# Review of an antibody Fv against an HNH nuclease domain-containing protein

A histidine set among arginines and lysines marks the site on the target, an HNH nuclease domain-containing protein. In the starting antibody Fv, two light-chain loops meet at this histidine.

Target sequence, possibly one domain of the protein: MPKTEEWLDCGPEFPGHQASSLGRIKNPKGKILTPRPHNGALRVDIGKRAVMVHDVILKTFSGNPPNLNYRVKHLNEDRTDNREENLMWAQRKASK

Starting design: VH: QVQLVQSGAEVKKPGSSVKVSCKASGYTFSKLEYEWVRQAPGQGLEWMGIIYLSDDDTDYNQRFKGRVTITADESTSTAYMELSSLRSEDTAVYYCARDDLEYGSAFALWGQGTLVTVSS VL: DIVMTQTPLSLSVTPGQPASISCRSSQSLLISGDDFALHWYLQKPGQSPQLLIYEASNRFSGVPDRFSGSGSGTDFTLKISRVEAEDVGVYYCMQDVQWPVTFGQGTKLEIK

Predicted complex (target, then binder):
Amino acid sequence: MPKTEEWLDCGPEFPGHQASSLGRIKNPKGKILTPRPHNGALRVDIGKRAVMVHDVILKTFSGNPPNLNYRVKHLNEDRTDNREENLMWAQRKASK
Amino acid sequence: QVQLVQSGAEVKKPGSSVKVSCKASGYTFSKLEYEWVRQAPGQGLEWMGIIYLSDDDTDYNQRFKGRVTITADESTSTAYMELSSLRSEDTAVYYCARDDLEYGSAFALWGQGTLVTVSS
Amino acid sequence: DIVMTQTPLSLSVTPGQPASISCRSSQSLLISGDDFALHWYLQKPGQSPQLLIYEASNRFSGVPDRFSGSGSGTDFTLKISRVEAEDVGVYYCMQDVQWPVTFGQGTKLEIK
């Protein structure tokens, strides 16, 4: 079954932006941002500064990570696949 | 093999404008952005601005205070940079560059440069 | 604006010897996790700049493995393990984490 693309406001960290369940980001003018590769993942520019698409999507759909030891995990290990259903917050293993 | 080919050198008088073209040749499919960088003789590199081909949106280095205008024509794969109210300090080689999908925003592709000389 | 400071500004190296160029930024170049928006270019005499290292540590296609990049946060280094005559030119670091994009002042490498 095809999944309906859902759009949510990204909140005050990304004012006026929306994120979609299919991993797209829309700016306040309604432009769907074209992501660029960075270290095998995807980035966009928001407010003059680069951010990772997976961070924007997952923060929008699932809220901020519980603490600074969490990172975005791509369930299918494809770091360019930023569908909300493919993303989760995962705790880093015993870091320093 | 993709190349960026720029228009030829120009000599301009102070107060006039210059428009440099940058054409992508060879195979290219993706919608990307064009960026412009200049280099005064014997000096370093200075970023001028960017145009996004998806919607022709632009961002400029504020140092140029509205003197720079970047445009693009997707049908000809050509970007343009226009610098107005030229001064002798604008004498420089002007480069276009494109981000490559494989290498992100790292300016993998550069044009050959266009010398613009501003003299009375 | 993020200020990029390179040291040294000039470097004279005997062929076969190592070289190291430092780039320091006025603000962190971190995007996320360990991803930094810091790139290195070489401009050979009379040529356009060419990409050497992207995203702090990745060699661009065709760049010899004697070139390596490292660093994090605000402090980055380009190393050449054995300098060759073809390495002559001016080296620039560049950040694109924040607009405007900014470059270091350049480091001129010469052969002794």
């Amino acid at each position: 079954m095809p999944k309906t693309e859902e759009w949510l406001d990204c909140g005050p960290e990304f004012p006026g932006h929306q994120a979609s369940s299919l991993g797209r980001i829309k700016n306040p003018k309604g432009k769907i941002l074209t992501p660029r590769p960075h270290n095998g993942a995807l980035r966009v520019d928001i407010g003059k500064r680069a951010v990772m698409v997976h961070d924007v999507i997952l923060k929008t759909f699932s809220g901020n990570p519980p603490n600074l030891n969490y990172r975005v995990k791509h369930l299918n290990e494809d770091r360019t696949d930023n569908r909300e259903e493919n993303l989760m917050w995962a705790q880093r293993k015993a870091s320093k | 093999q993709v190349q960026l080919v720029q228009s030829g050198a120009e000599v301009k008088k102070p107060g006039s404008s210059v428009k440099v073209s940058c054409k992508a040749s060879g195979y290219t499919f993706s919608k990307l952005e064009y960026e412009w960088v200049r280099q005064a003789p014997g000096q370093g590199l200075e970023w001028m601005g960017i145009i996004y081909l998806s919607d022709d949106d632009t961002d400029y280095n504020q140092r140029f205070k509205g003197r720079v205008t970047i445009t693009a024509d997707e049908s000809t794969s050509t970007a343009y940079m226009e610098l107005s109210s030229l001064r002798s300090e604008d004498t420089a080689v002007y480069y276009c560059a494109r981000d490559d999908l494989e290498y992100g925003s790292a300016f993998a592709l550069w044009g050959q440069g266009t010398l613009v000389t501003v003299s009375s | 604006d993020i200020v990029m400071t390179q040291t040294p500004l000039s470097l004279s190296v005997t062929p076969g010897q190592p070289a190291s160029i430092s780039c320091r930024s006025s603000q962190s170049l971190l995007i996320s996790g360990d991803d930094f928006a810091l790139h290195w270019y070489l401009q050979k005499p009379g040529q356009s700049p060419q990409l050497l290292i992207y995203e702090a540590s990745n060699r661009f296609s065709g760049v010899p493995d004697r070139f390596s990049g490292s660093g994090s946060g605000t402090d980055f280094t380009l190393k050449i393990s054995r300098v060759e005559a073809e390495d002559v030119g001016v080296y620039y670091c560049m950040q694109d984490v924040q607009w405007p994009v900014t470059f270091g002042q350049g480091t001129k490498l010469e052969i002794k």

All structures are computed, and each effect reflects a score for the predicted interface, not a measurement. Binder residues are labelled HC (heavy chain) or LC (light chain), and unlabelled residues belong to the target. Numbering is sequential along each chain. Each variant is compared with the working design, the best so far.

1. HC Ser54→Asp is predicted to strengthen binding greatly. This CDR-H2 serine only grazes Thr34, whereas aspartate forms a salt bridge with Lys31, plausibly the source of the gain. Elsewhere, HC Asp59 pairs with Lys48, and several LC contacts with Arg49 lapse. The substitution enters the working design.

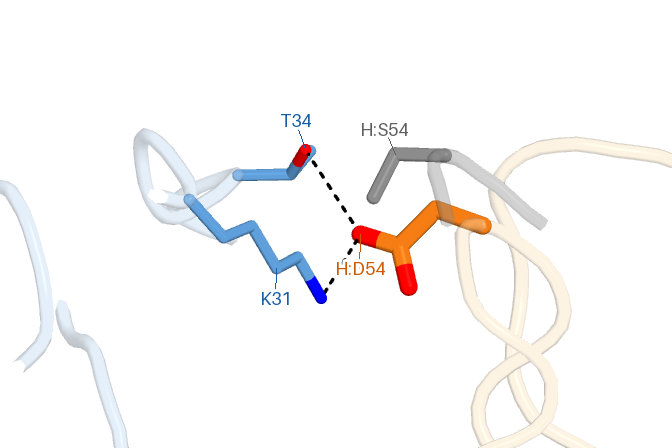
HC Ser54→Asp, with the old side chain in gray, the new one in orange, and target Lys31 and Thr34 in blue. Only one of the repeated predictions is pictured each time, with dashes for its possible hydrogen bonds; only those that persist from model to model count as bonds in the text.

2. HC Glu35→Pro is far inferior by the score. The CDR-H1 glutamate has no consistent target contact, yet with proline the complex cannot be placed reliably. Proline restricts the backbone and removes an amide hydrogen, so it may disturb the structure supporting the loops.

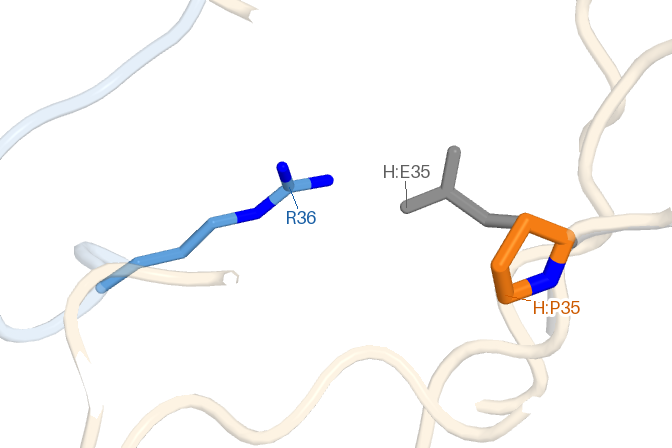
HC Glu35→Pro, shown with target Arg36.

3. LC Asp34→Gln brings a predicted loss. The CDR-L1 aspartate forms a salt bridge with Arg92, while glutamine merely brushes Asn39. A neutral amide appears to be a poor replacement for the charge.

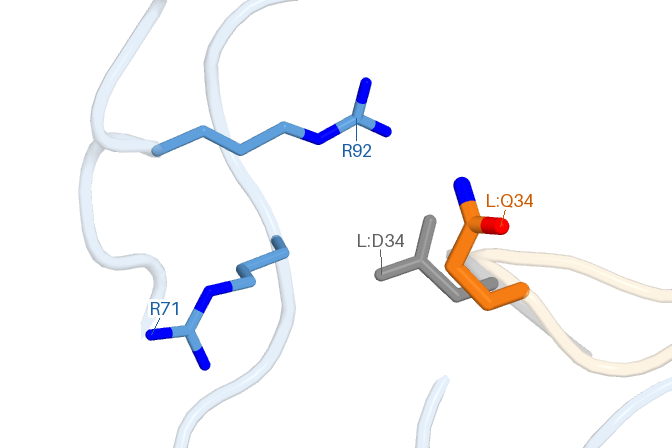
LC Asp34→Gln, shown with target Arg71 and Arg92.

4. LC Val97→Met is predicted to weaken binding. Either residue at this CDR-L3 position makes a backbone-to-backbone hydrogen bond with Ala50, so the contacts do not explain the result. Valine's branching near the backbone may help hold the loop in shape.

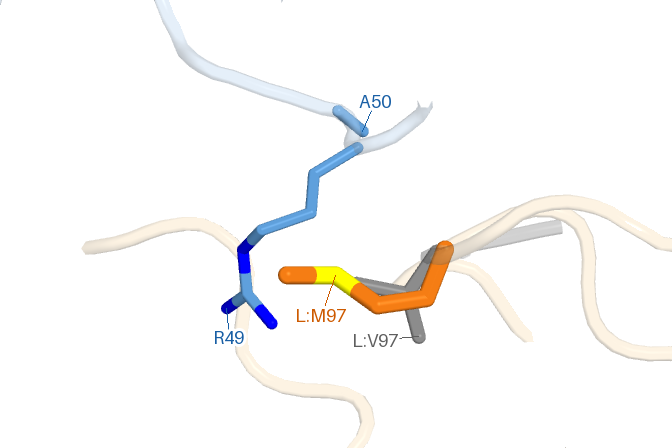
LC Val97→Met, shown with target Arg49 and Ala50.

5. LC Trp99→Leu produces a large predicted loss. The CDR-L3 tryptophan lies against Asp45 and Lys48. Leucine retains the packing and backbone hydrogen bond with Lys48 but loses Asp45, suggesting that the broad ring covers surface a smaller side chain cannot. The backbone bond from LC Phe36 to His38 also goes, and added contacts from HC Glu33 and HC Glu35 to Arg36 do not compensate.

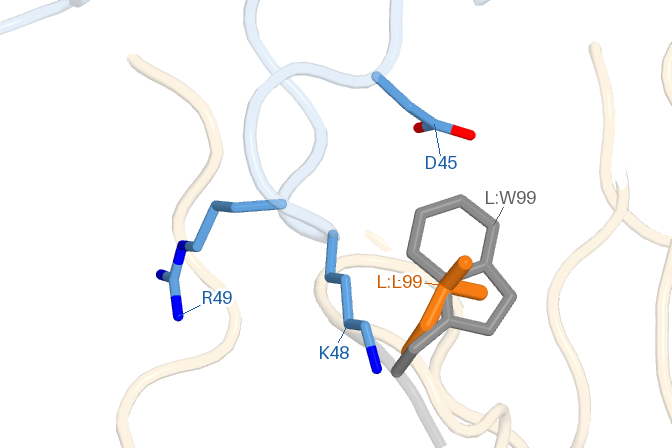
LC Trp99→Leu, shown with target Asp45, Lys48 and Arg49.

6. LC Val97→Ile leaves the score essentially unchanged. Isoleucine keeps the Ala50 backbone bond and adds packing against Arg49, to no evident benefit. Like valine, and unlike methionine, it branches at the beta carbon, which may explain why it is tolerated. The working design keeps valine.

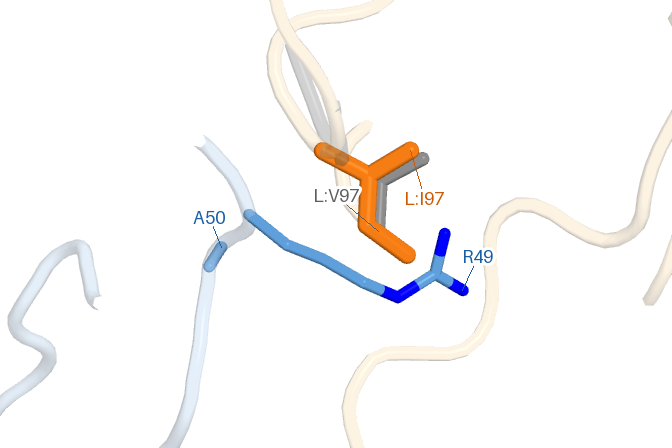
LC Val97→Ile, shown with target Arg49 and Ala50.

7. LC Asp35→Ile is predicted to weaken binding sharply. This CDR-L1 aspartate rests against His38, hydrogen-bonds to Asn39 and forms a salt bridge with Arg79. Isoleucine's side chain can supply neither polar interaction, a likely reason that the variant has no dependable modelled arrangement on the target.

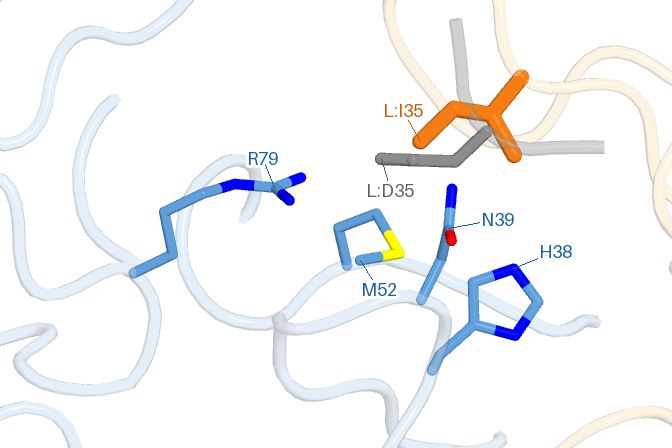
LC Asp35→Ile, shown with target His38, Asn39, Met52 and Arg79.

8. With LC Phe36→Gln, the design is far inferior by the score. Phenylalanine hydrogen-bonds to His38 through its backbone, while glutamine holds no lasting target contact. The ring may therefore act indirectly, by bracing CDR-L1. LC Asp35 also loses its His38 packing and HC Asp54 its Lys31 salt bridge, although contacts appear elsewhere with Asn39 and Arg49.

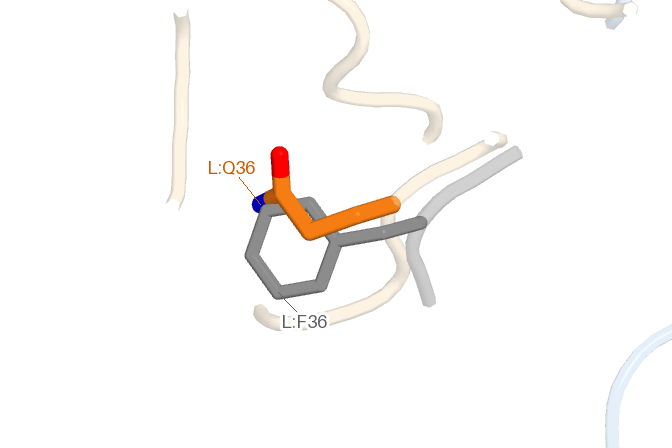
LC Phe36→Gln, with no target residue near enough to be drawn.

9. LC Asp35→Trp gives a large predicted loss. Tryptophan spreads over Ala41, Met52, His54 and Arg79 but gives up aspartate's His38 packing, Asn39 hydrogen bond and Arg79 salt bridge. HC Tyr52 and HC Tyr103 gain contacts, while the salt bridges from HC Asp99 to Arg36 and LC Asp34 to Arg92 disappear. Broader packing seems unable to replace a well-placed carboxylate.

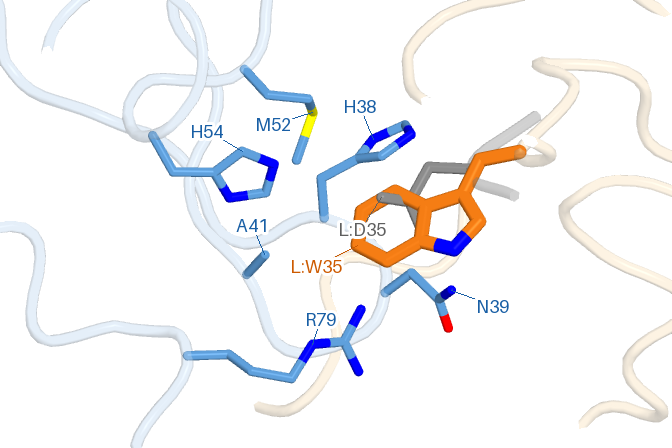
LC Asp35→Trp, shown with target His38, Asn39, Ala41, Met52, His54 and Arg79.

10. LC Trp99→Thr is inferior by the score. The backbone bond to Lys48 survives, but the packing against Asp45 and Lys48 goes, as does the salt bridge from HC Asp55 to Lys31. This again suggests a role for the large ring, though the contacts leave unclear why threonine costs less than leucine.

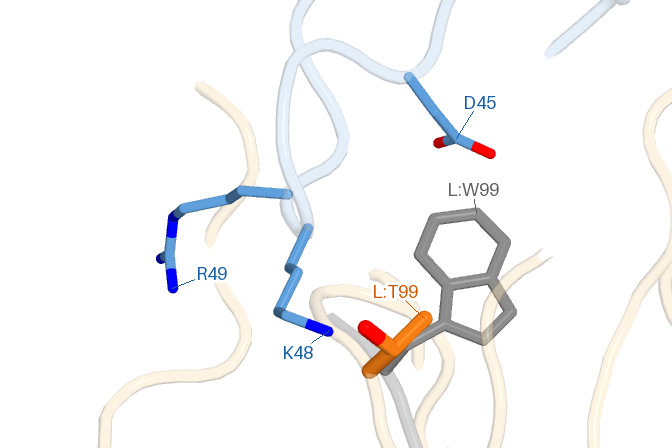
LC Trp99→Thr, shown with target Asp45, Lys48 and Arg49.

11. LC Val97→Tyr is predicted to weaken binding. The Ala50 backbone bond persists, but neighbouring LC Gln98 loses its hydrogen bond to Arg49. Taken with methionine and isoleucine, tyrosine suggests that this position prefers a compact, beta-branched side chain.

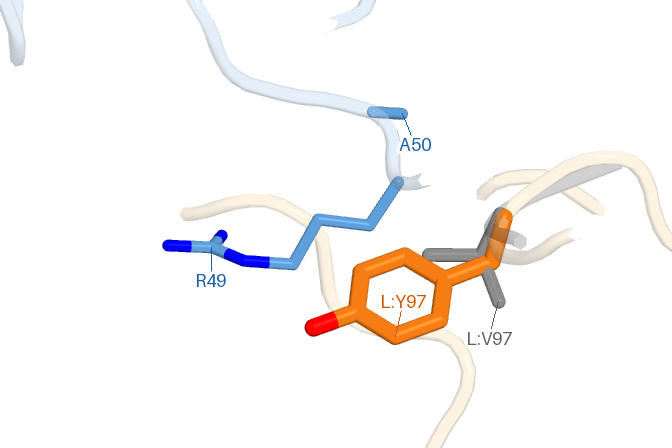
LC Val97→Tyr, shown with target Arg49 and Ala50.

12. For LC Leu30→Val, the result is a predicted loss. Both residues make only marginal contact with Arg49, and nearby LC Ser32 gains packing against Met52. These contacts do not account for the loss, which may arise within CDR-L1 itself.

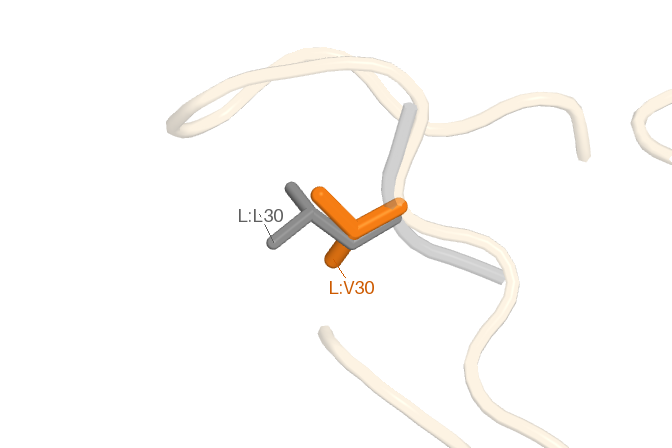
LC Leu30→Val, with no target residue close enough to show.

13. HC Leu101→Arg is superior by the score. The CDR-H3 leucine scarcely reaches Pro37, and arginine puts a positive charge near Arg36, which would ordinarily be unfavorable. The salt bridge from HC Asp55 to Lys31 is also lost, so the contacts offer no explanation for the gain. The substitution is carried forward.

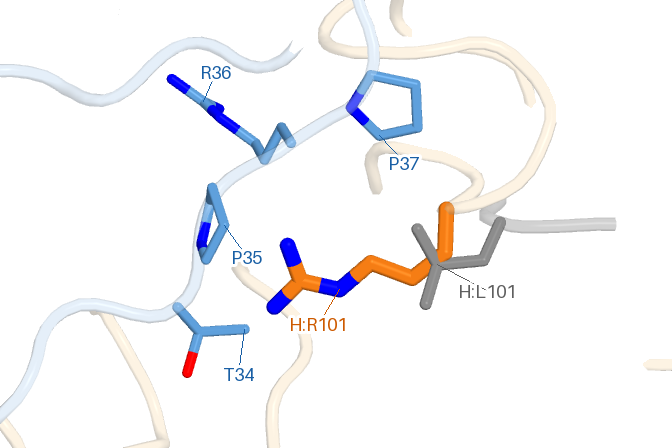
HC Leu101→Arg, shown with target Thr34, Pro35, Arg36 and Pro37.

14. HC Ser105→Thr yields a predicted gain. Threonine preserves this CDR-H3 position's hydrogen bond to Arg43 and adds packing against Arg36 and Arg43, probably through its extra methyl group. HC Asp55 regains its Lys31 salt bridge, while HC Asp59 loses its bridge to Lys48 and LC Glu55 its hydrogen bond to His38. Threonine joins the working design.

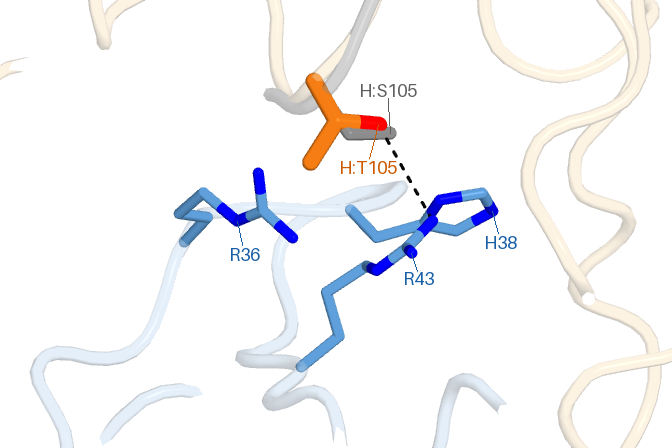
HC Ser105→Thr, shown with target Arg36, His38 and Arg43.

15. LC Ser32→Asn is predicted to weaken binding greatly. The CDR-L1 serine hydrogen-bonds to target Asp55, whereas the asparagine variant gives no trustworthy model of the complex. The larger amide may not fit where the hydroxyl does.

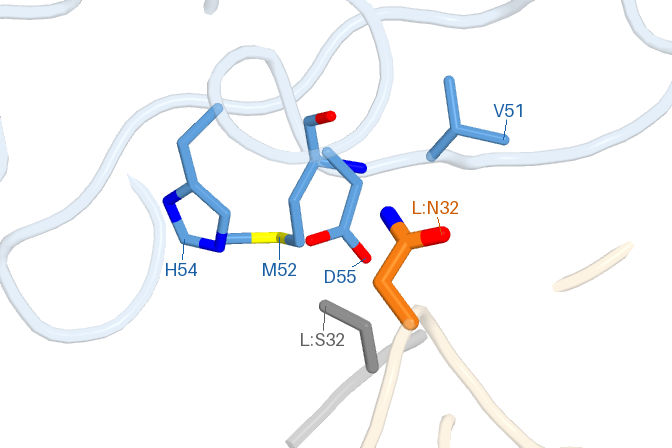
LC Ser32→Asn, shown with target Val51, Met52, His54 and Asp55.

16. LC Asp35→Pro is far inferior by the score. Proline makes a backbone hydrogen bond to His38 and sits against Asn39, but lacks aspartate's Asn39 hydrogen bond, Arg79 salt bridge and packing with His38 and Met52. LC Leu30, LC Phe36 and LC Asn58 also lose hydrogen bonds, despite some new contacts elsewhere. The missing carboxylate is the likely common cause across all the replacements here.

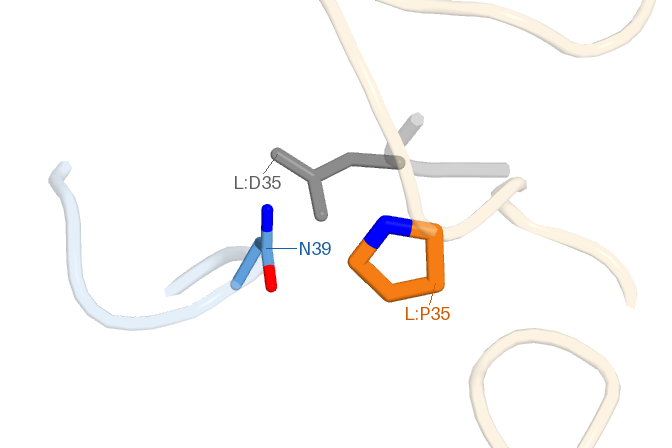
LC Asp35→Pro, shown with target Asn39 and with the old binder overlaid on the new pose.

The best design overall is variant 14, combining HC Ser54→Asp, HC Leu101→Arg and HC Ser105→Thr. It is far superior to the start by the score, and its interface is predicted with confidence.

Final design: VH: QVQLVQSGAEVKKPGSSVKVSCKASGYTFSKLEYEWVRQAPGQGLEWMGIIYLDDDDTDYNQRFKGRVTITADESTSTAYMELSSLRSEDTAVYYCARDDREYGTAFALWGQGTLVTVSS VL: DIVMTQTPLSLSVTPGQPASISCRSSQSLLISGDDFALHWYLQKPGQSPQLLIYEASNRFSGVPDRFSGSGSGTDFTLKISRVEAEDVGVYYCMQDVQWPVTFGQGTKLEIK

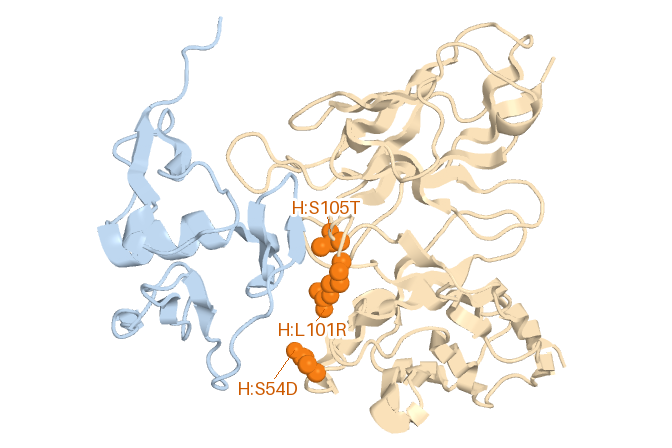
The whole final complex, with the target in pale blue, the binder in pale orange and side chains that differ from the start as orange spheres.

Against this basic site, the predictions favor well-placed acidic side chains: HC Asp54 beside HC Asp55 at Lys31, and LC Asp35 against His38, Asn39 and Arg79. Aspartate is also preferred to glutamine at LC 34. Charge is not the whole story, since arginine outscores leucine at HC 101 for reasons that remain unclear.

They also favor threonine at HC 105 to bond and pack with Arg43, a small hydroxyl at LC 32 facing target Asp55, a beta-branched residue at LC 97 alongside Ala50, and tryptophan at LC 99 against Lys48. LC Leu30 and LC Phe36 are worth keeping even though they bond through the backbone. LC Ile31, lying against His38 and Ala50 through Met52, and LC Asp96, paired with Arg43, are prominent in the modelled interface but untested.

The predictions argue against removing the LC 35 carboxylate, shrinking LC Trp99, enlarging LC Ser32, replacing LC Phe36 with a polar side chain, placing long or aromatic residues at LC 97, and introducing proline at HC 35.